User: What chemical problem does this site on putative copper-exporting P-type ATPase A from Methanosarcinaceae pose for an antibody Fv?

Target: MTQEIININGMMCGHCQATVEKAIKAVKGVKNVKVDLEKKQAAVEYDDAATDMSKIKKAVTDAGYEVVV

Starting design: VH: QVQLQQSRAELARPGASVKMSCKASGYTYTGYTIQWVKQRPGQALEWIGYIDMSNGYTKNNQKFKDKATLTADKSSSTAYMQLSSLTSDDSAVYYCARMDYDIMYWGQGTTLTVSS VL: DIVLTQSPAILSVTPGDSVSLSCRASQSVDDAFHWYQQRSHESPRLLITYATTLESGIPSRFSGNGSGTDFTLNINSVETEDFGMYFCQQPYRNTITFGGGTKLEIK

A model of the two together, with the target as the first chain:
């Protein structure tokens, strides 16, 4: 079980927070996600045998938000 | 309670630039954004864009991409908007607003008058 | 961009009348839809969040409904302080748009 922080630009409101959480949670292998709107971060816990950070980051960009590299 | 204090009214000539400010009281670093909105007399509100006070990220309405430049000074909790190449169409009240989740807390507005 | 279309542009009523103001979105906005009031020479004031939730301190004669693309603001028994401009707003997908406004004026 792997835990990582993703920095995300473009989250300006609570609707954005909910959208990003939903998009990340929908990735198979993600166990938990918590978006901190004030820090502009998503804390993600996932099974690295089932998924990877590349797929999780793609879910964020597909939802219309920018992942900070 | 966070309050937004905007700079005072501006009078400018066509072709000039102006820079107006929006200071958040009791605020050092947060995930808040400062939104900028234009309103000409008797007209609708137009979203200009926002700046994320935590990291300086900006997003502009495409209509204002070359008109408005958004910046911030994190140490003073102050957001700035510079309007360039002014015309009479830029005469308006400009509001800043803090977005706290989905609620906008509005400043009092800054009136810009562009006259030759 | 998501376009918000408000109707009517002007609504002339007598105090005591009940009215409905319409706002239509060009595409579905989840539940991110808000109503504001703006009296002359004032900053906008939030009335309703998420289409239906009345903001604290707003009189109960205001209510909102709708879903998807069609949203309505209702004012039961208009009072003299209610005259002014009303705007709808959406903050969907990292953008903000406002409707063109409905002017509520005394007949």
């Amino acid at each position: 079980m792997t835990q990582e922080i993703i920095n995300i630009n473009g989250m300006m409101c609570g609707h954005c927070q909910a959208t990003v959480e939903k998009a990340i949670k929908a990735v198979k292998g993600v166990k938990n996600v918590k978006v901190d709107l004030e820090k502009k971060q998503a804390a993600v816990e996932y099974d690295d045998a089932a998924t990877d950070m590349s797929k999780i980051k793609k879910a964020v960009t597909d939802a219309g938000y920018e992942v900070v590299v | 309670q966070v309050q937004l204090q905007q700079s005072r009214a501006e009078l400018a000539r066509p072709g000039a630039s102006v820079k107006m400010s929006c200071k958040a009281s009791g605020y050092t670093y947060t995930g808040y954004t400062i939104q900028w909105v234009k309103q000409r007399p008797g007209q609708a509100l137009e979203w200009i864009g926002y700046i994320d006070m935590s990291n300086g990220y900006t997003k502009n309405n495409q209509k204002f991409k070359d008109k408005a430049t958004l910046t911030a000074d994190k140490s003073s909790s102050t957001a700035y908007m510079q309007l360039s190449s002014l015309t009479s169409d830029d005469s308006a009240v400009y509001y800043c607003a803090r977005m706290d989740y989905d609620i906008m807390y509005w400043g009092q507005g800054t009136t810009l008058t562009v006259s030759s | 961009d998501i376009v918000l279309t408000q109707s009517p542009a002007i609504l002339s009523v007598t105090p005591g009348d009940s009215v409905s103001l319409s706002c239509r979105a060009s595409q579905s906005v989840d539940d991110a839809f808000h109503w504001y009031q703006q009296r002359s020479h004032e900053s906008p004031r939030l009335l309703i969040t998420y289409a239906t939730t009345l903001e604290s301190g707003i009189p109960s004669r205001f209510s909102g409904n709708g879903s998807g693309t069609d949203f309505t603001l209702n004012i039961n028994s208009v009072e003299t302080e209610d005259f002014g401009m009303y705007f709808c707003q959406q903050p969907y997908r990292n953008t903000i748009t406002f409707g063109g406004g409905t002017k509520l004026e005394i007949k």

Model: The target sets sulfur-bearing Met12 and Cys13 among polar Asn9 and His15, charged Lys40, and glycines that offer only backbone. A binder has to cover nonpolar atoms without stranding their polar neighbours away from water.

All structures and outcomes here are computed predictions, not measurements. Numbering runs sequentially along each chain, and each variant is made from the current lead, initially the starting design.

User: Is the variant with lysine in place of VH Asp52 predicted to be the better binder?

Model: No, predicted worse. Asp52 forms a salt bridge with target Lys40, so lysine probably replaces attraction with repulsion. The variant has no reliable pose to confirm this.

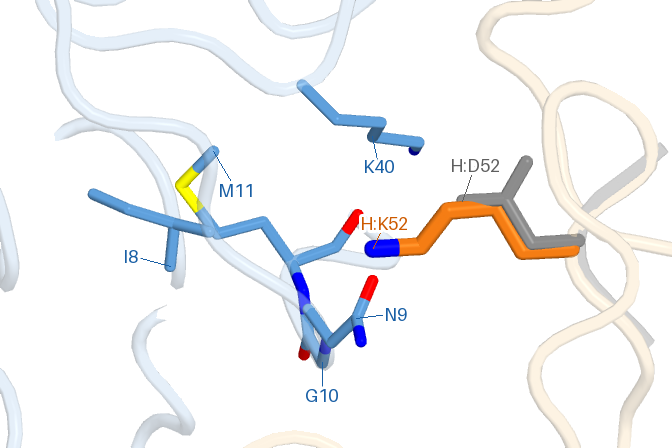
Lysine (orange) in place of VH Asp52 (gray) is overlaid on the earlier pose, near target Asn9 and Lys40 (blue). These views use one predicted model apiece and draw its polar contacts as dashes; the text follows the consensus of the predictions, so the two can differ.

User: Predict how aspartate in place of VH Thr30 and lysine in place of VH Tyr57 affect complex formation.

Model: It is predicted to be disfavoured. Thr30 only grazes target Glu38, while Tyr57 rests against target Asn9 and Gly10. Losing the ring is a plausible cause, but the swaps come together and the new geometry is uncertain.

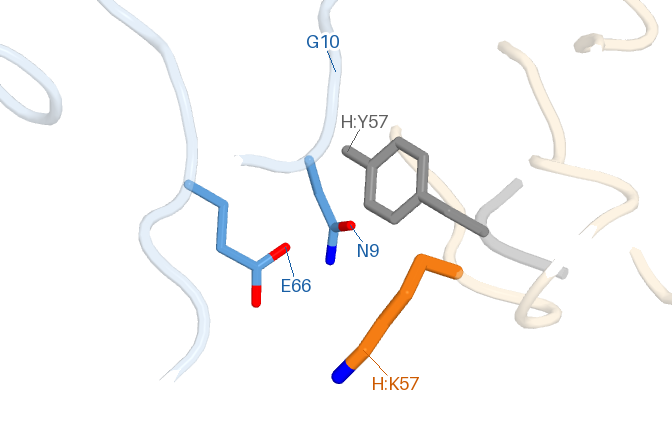
Lysine in place of VH Tyr57 is shown with target Asn9, Gly10 and Glu66.

User: Does tyrosine in place of VH Gln35 bring stronger binding?

Model: No, predicted binding roughly matches the current lead's. Tyrosine leans on target Met12, which glutamine hardly reaches, and VL gains hydrogen bonds to target His15 and Tyr65. However, VL loses packing against target Gly10, Met12 and Cys13, so the changes may cancel.

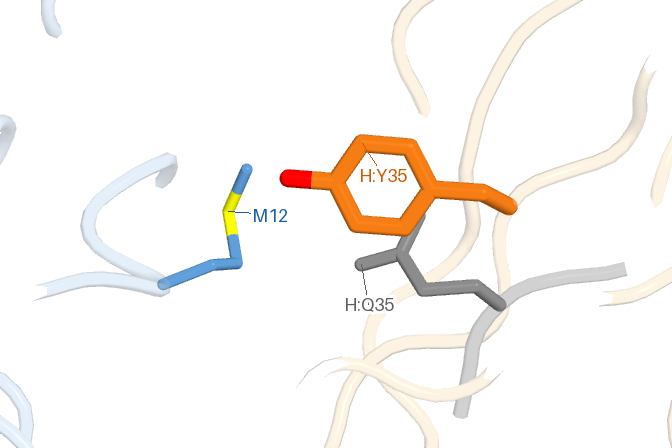
Tyrosine in place of VH Gln35 is shown with target Met12.

User: Would the binder hold more firmly with valine in place of VH Gln35, lysine in place of VH Tyr101 and leucine in place of VL Pro91?

Model: Yes, a firmer hold is predicted, and this becomes the current lead. Direct contacts hardly explain it. Val35 loses glutamine's faint touch on target Met12, and Lys101 and Leu91 only skim the surface where their predecessors pack against target Leu37 and Cys13, respectively.

Elsewhere, hydrogen bonds appear from VH Tyr50 to target Gly10, VL Arg93 to target His15, and VL Asn94 to target Gly64. The Fv may settle better overall, though no single swap can take credit.

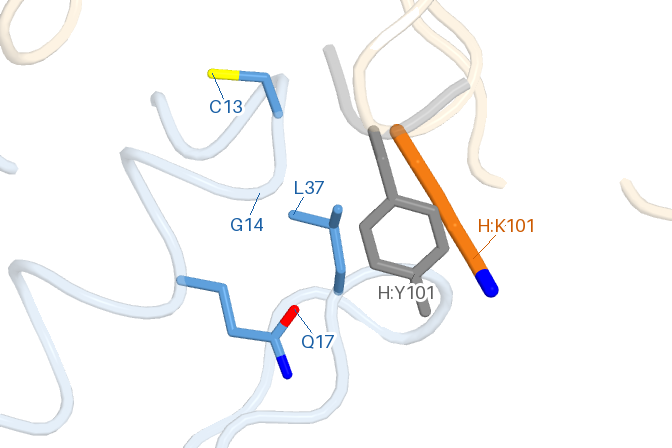
Lysine in place of VH Tyr101 appears with target Cys13, Gly14 and Leu37.

User: Does proline in place of VL Arg93 disrupt association?

Model: Yes, association is predicted to suffer. Arg93 hydrogen-bonds to the backbone of target Ala63 and, through its own backbone, to target His15. Proline, which cannot donate hydrogen bonds, lies against target Thr19 and Tyr65 instead. Contacts around His15 also rearrange, apparently without making up the loss.

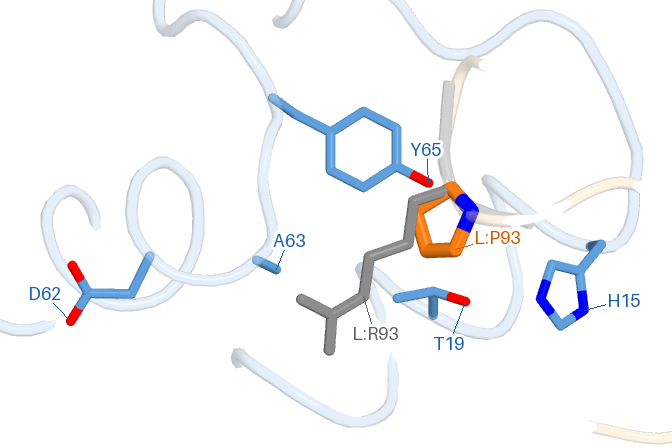
Proline in place of VL Arg93 appears with target His15, Thr19, Ala63 and Tyr65.

User: Is the variant with phenylalanine in place of VH Gly31 and glutamine in place of VH Asp102 predicted to bind better?

Model: No, predicted worse. Gly31's backbone hydrogen bond to target Lys40 gives way to packing against target Glu38 and Lys40. Asp102's bond to the backbone of target Gly14 gives way to contact with target Cys13. VL also loses bonds to target His15, suggesting that the added packing cannot repay the polar losses.

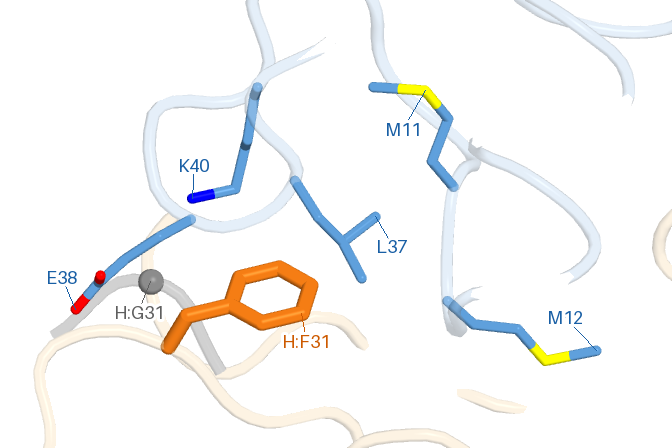
Phenylalanine in place of VH Gly31 is drawn with target Glu38 and Lys40.

User: What happens to complex formation with arginine in place of VH Tyr29 and methionine in place of VL Ile96?

Model: It is predicted to be essentially unaffected. Arg29 keeps the contact with target Glu38, and Met96 stays against target Met12, as suits another nonpolar side chain. Neither swap is carried forward.

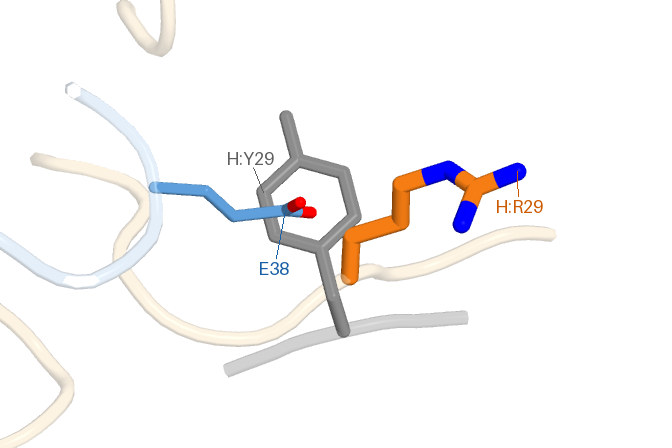
Arginine in place of VH Tyr29 is drawn with target Glu38.

User: Does arginine in place of VH Lys101 strengthen binding?

Model: No, modelled binding is about equal, so lysine stays. Arginine turns glancing contacts into a hydrogen bond with target Gln17, but VL Tyr50 stops packing against target His15, perhaps offsetting the gain.

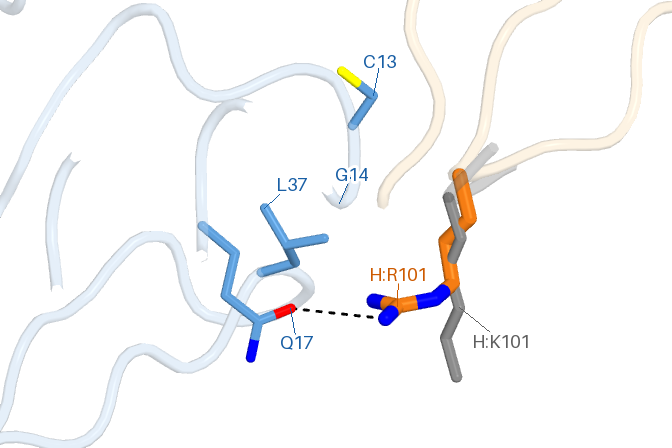
Arginine in place of VH Lys101 is shown with target Gly14, Gln17 and Leu37.

User: Would the hold be firmer with methionine in place of VH Tyr57, leucine in place of VL Tyr92 and serine in place of VL Asn94?

Model: No, it is predicted to be far less firm. In the current lead, Tyr57 covers target Asn9 and Gly10, Tyr92 meets target His15, and Asn94 bonds to the backbone of target Gly64. The variant cannot be placed reliably, so the decisive loss is unclear.

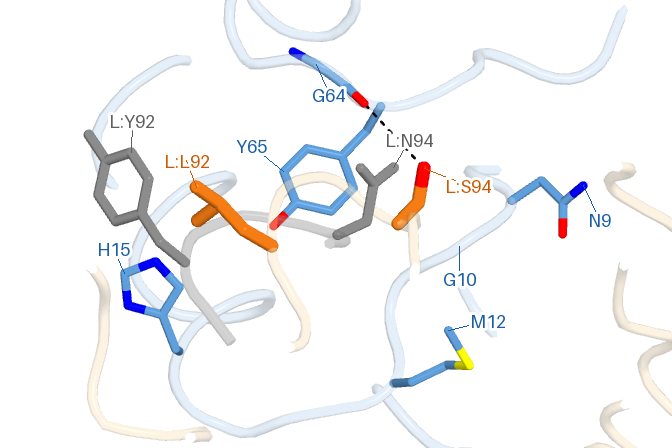
Serine in place of VL Asn94 and leucine in place of VL Tyr92 appear with target His15, Gly64 and Tyr65.

User: Do serine in place of VH Asn55, leucine in place of VH Tyr57 and serine in place of VL Ala32 disrupt association?

Model: Yes, severe disruption is predicted, with no dependable pose. Serine may be too short for Asn55's hydrogen bond to target Asn9. The neighbouring Tyr57 ring also disappears, and Ala32, against target His15, turns polar.

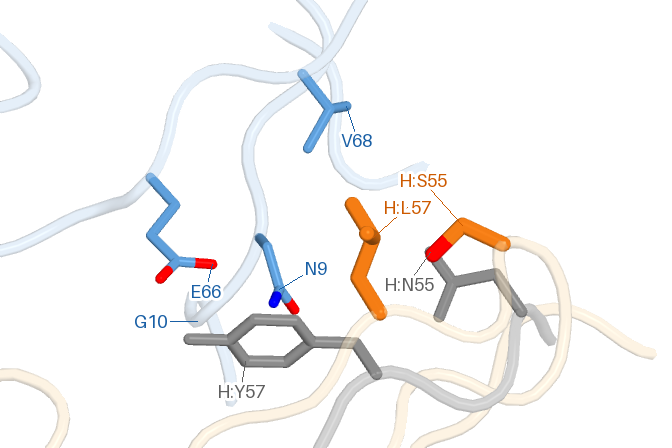
Leucine in place of VH Tyr57 and serine in place of VH Asn55 appear with target Asn9 and Gly10.

User: Is a better binder predicted with phenylalanine in place of VH Met99, tryptophan in place of VL Arg93 and aspartate in place of VL Asn94?

Model: No, predicted far worse. Met99 fits against target Met12 and Cys13, while Arg93 and Asn94 bond to the target backbone at Ala63 and Gly64. The new arrangement is unresolved, but rigid rings may fit poorly, and aspartate lacks asparagine's side-chain donor.

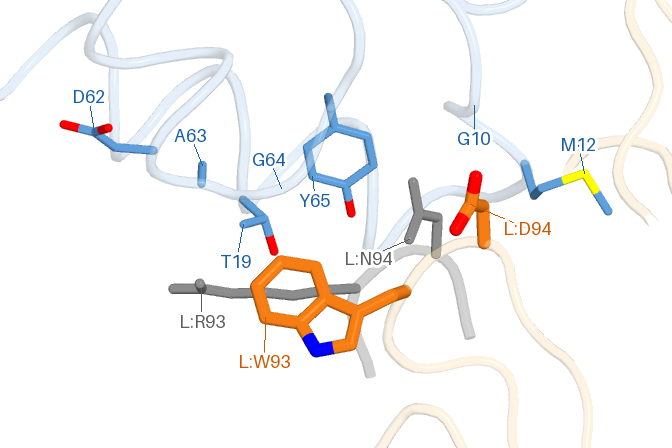
Tryptophan in place of VL Arg93 and aspartate in place of VL Asn94 appear with target Ala63, Gly64 and Tyr65.

User: Predict the effect of valine in place of VH Tyr57 and phenylalanine in place of VL Ile96.

Model: Complex formation is predicted to be strongly disfavoured. Valine may fall short of target Asn9 and Gly10, and phenylalanine may crowd target Met12 where isoleucine fits. No trustworthy structure emerges to check either idea.

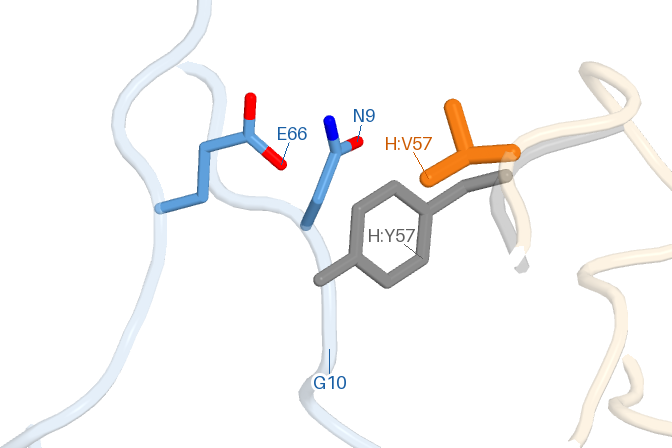
Valine in place of VH Tyr57 is drawn with target Asn9, Gly10 and Glu66.

User: Do serine in place of VL Ala32 and tryptophan in place of VL Arg93 bring stronger binding?

Model: No, binding is predicted to weaken. Serine only brushes target His15, where alanine packs, and tryptophan finds no lasting contact to replace Arg93's bonds to target His15 and Ala63. VL Tyr50 also lets go of His15. Either swap could be responsible.

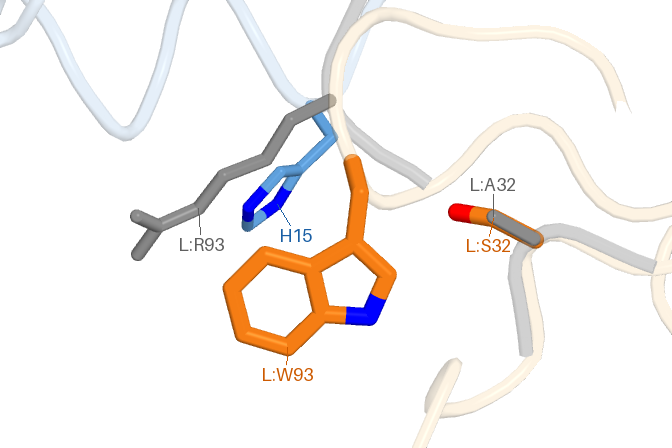
Tryptophan in place of VL Arg93 and serine in place of VL Ala32 appear with target His15, the old binder overlaid on the new pose.

User: Would arginine in place of VL Tyr50, valine in place of VL Leu91 and asparagine in place of VL Ile96 give a firmer hold?

Model: No, the predicted hold is about as firm, and the current lead stays. Arginine gives up tyrosine's hydrogen bond and packing at target His15, position 91 remains marginal, and asparagine leaves target Met12. The contacts do not explain why this costs so little.

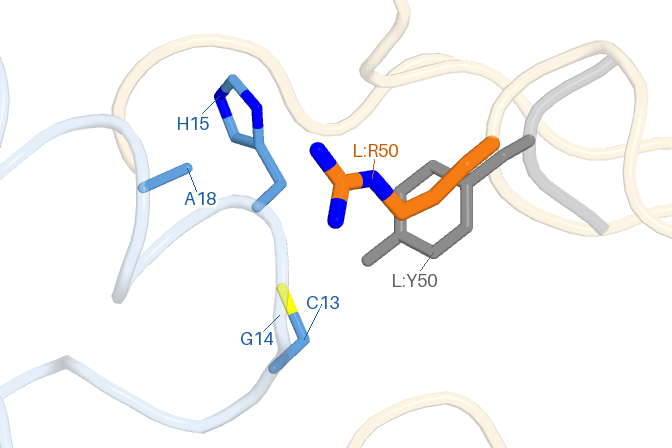
Arginine in place of VL Tyr50 is shown with target Gly14, His15 and Ala18.

User: Do aspartate in place of VH Tyr57 and tyrosine in place of VL Leu91 disrupt association?

Model: Yes, the predicted disruption is large, leaving no credible pose. Aspartate removes the ring from target Asn9 and Gly10 and might repel nearby target Glu66. Tyrosine could crowd target Met12, Cys13 and His15, which leucine touches lightly.

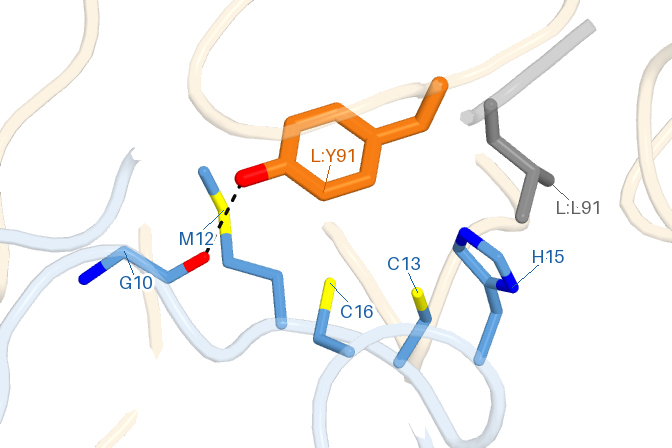
Tyrosine in place of VL Leu91 is shown with target Met12, Cys13 and His15.

User: Is the variant with just leucine in place of VH Tyr57 predicted to be better?

Model: No, predicted far worse, and here the effect belongs to this position alone. Although the new pose is uncertain, nonpolar character seems insufficient. Tyrosine's flat ring probably lies along target Asn9 and Gly10 in a way that branched leucine cannot.

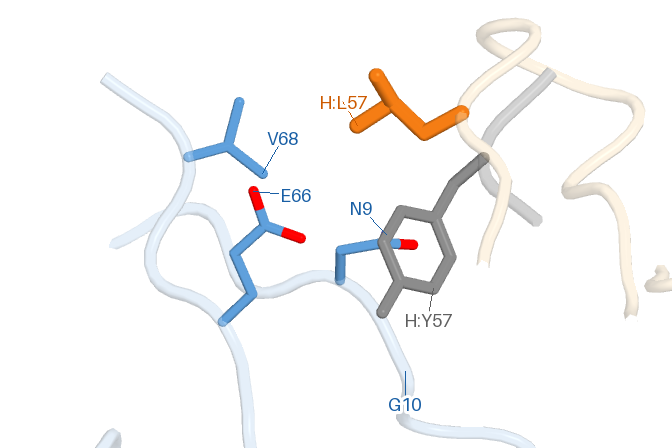
Leucine in place of VH Tyr57 is drawn with target Asn9, Gly10 and Glu66.

User: Predict how proline in place of VL Ala32 affects complex formation.

Model: It is predicted to be favoured, making this the current lead. Proline, like alanine, sits against target His15, but the histidine changes partners. VL Tyr50 and Tyr92 withdraw, while VL Asp31 hydrogen-bonds to it and VH Asp102 bonds to its backbone. VH Tyr57 also reaches target Glu66. Proline's restricted backbone may shape the loop to suit this arrangement.

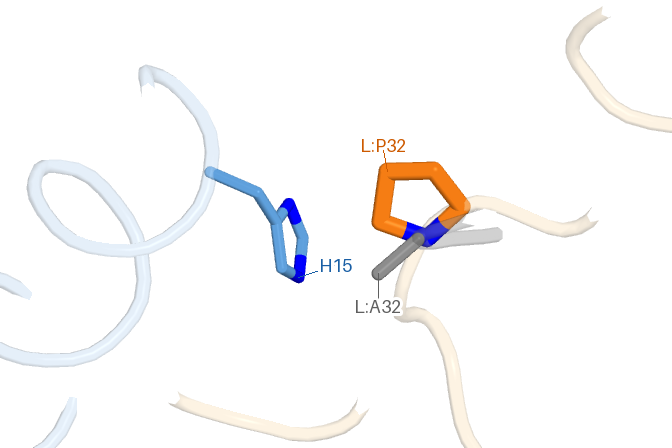
Proline in place of VL Ala32 is drawn with target His15.

User: Do phenylalanine in place of VH Tyr50 and leucine in place of VH Met53 bring stronger binding?

Model: Yes, stronger binding is predicted, and both are kept. Phenylalanine retains the ring against target Gly10 and Met12 but loses the hydrogen bond to Gly10. Neither residue at position 53 makes steady contact. VH Lys59 gains a bond to the backbone of target Gly64 as VL Arg93 loses its bond to target Ala63. The hydroxyl seems dispensable, but the contacts do not clearly explain the gain.

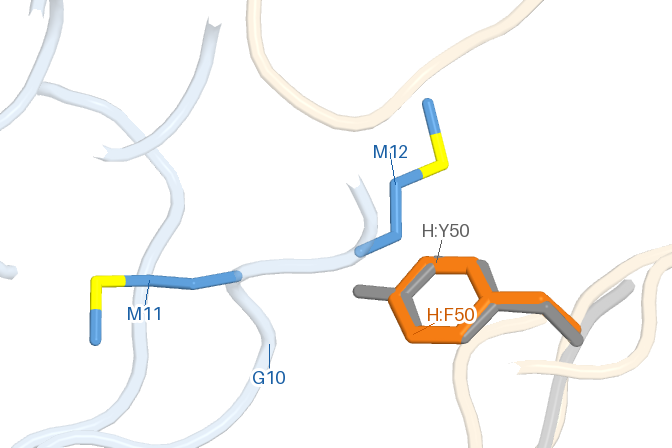
Phenylalanine in place of VH Tyr50 appears with target Gly10, Met11 and Met12.

User: Which design is best overall?

Model: That last variant, which is predicted to bind far better than the start and has a confidently modelled interface. It carries VH Val35, Phe50, Leu53 and Lys101, with VL Pro32 and Leu91.

Final design: VH: QVQLQQSRAELARPGASVKMSCKASGYTYTGYTIVWVKQRPGQALEWIGFIDLSNGYTKNNQKFKDKATLTADKSSSTAYMQLSSLTSDDSAVYYCARMDKDIMYWGQGTTLTVSS VL: DIVLTQSPAILSVTPGDSVSLSCRASQSVDDPFHWYQQRSHESPRLLITYATTLESGIPSRFSGNGSGTDFTLNINSVETEDFGMYFCQQLYRNTITFGGGTKLEIK

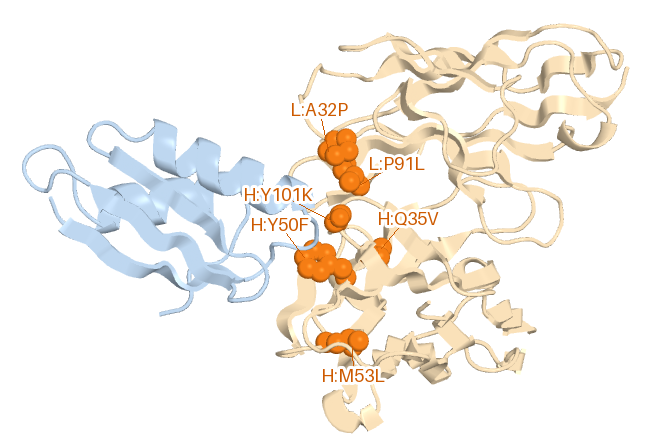
The final complex shows the target in pale blue and the binder in pale orange, with side chains that differ from the start as orange spheres.

User: What does this target want from a binder?

Model: The predictions favour tyrosine at VH 57 over target Asn9 and Gly10, and aspartate at VH 52 opposite target Lys40. They surround target Met12 with largely nonpolar surfaces from VH Thr33, Phe50 and Met99 and VL Ile96, though the last tolerates change.

At target His15, they favour VL Pro32, with hydrogen bonds from VL Asp31 and VH Asp102. Other polar side chains complete the interface: VH Asn55 bonds to target Asn9, while VH Lys59, VL Arg93 and VL Asn94 bond to the target backbone.

They argue against lysine at VH 52, proline at VL 93 and especially removing the VH 57 ring, since every variant lacking it fares worse. Added bulk or an extra contact does not by itself promise stronger predicted binding.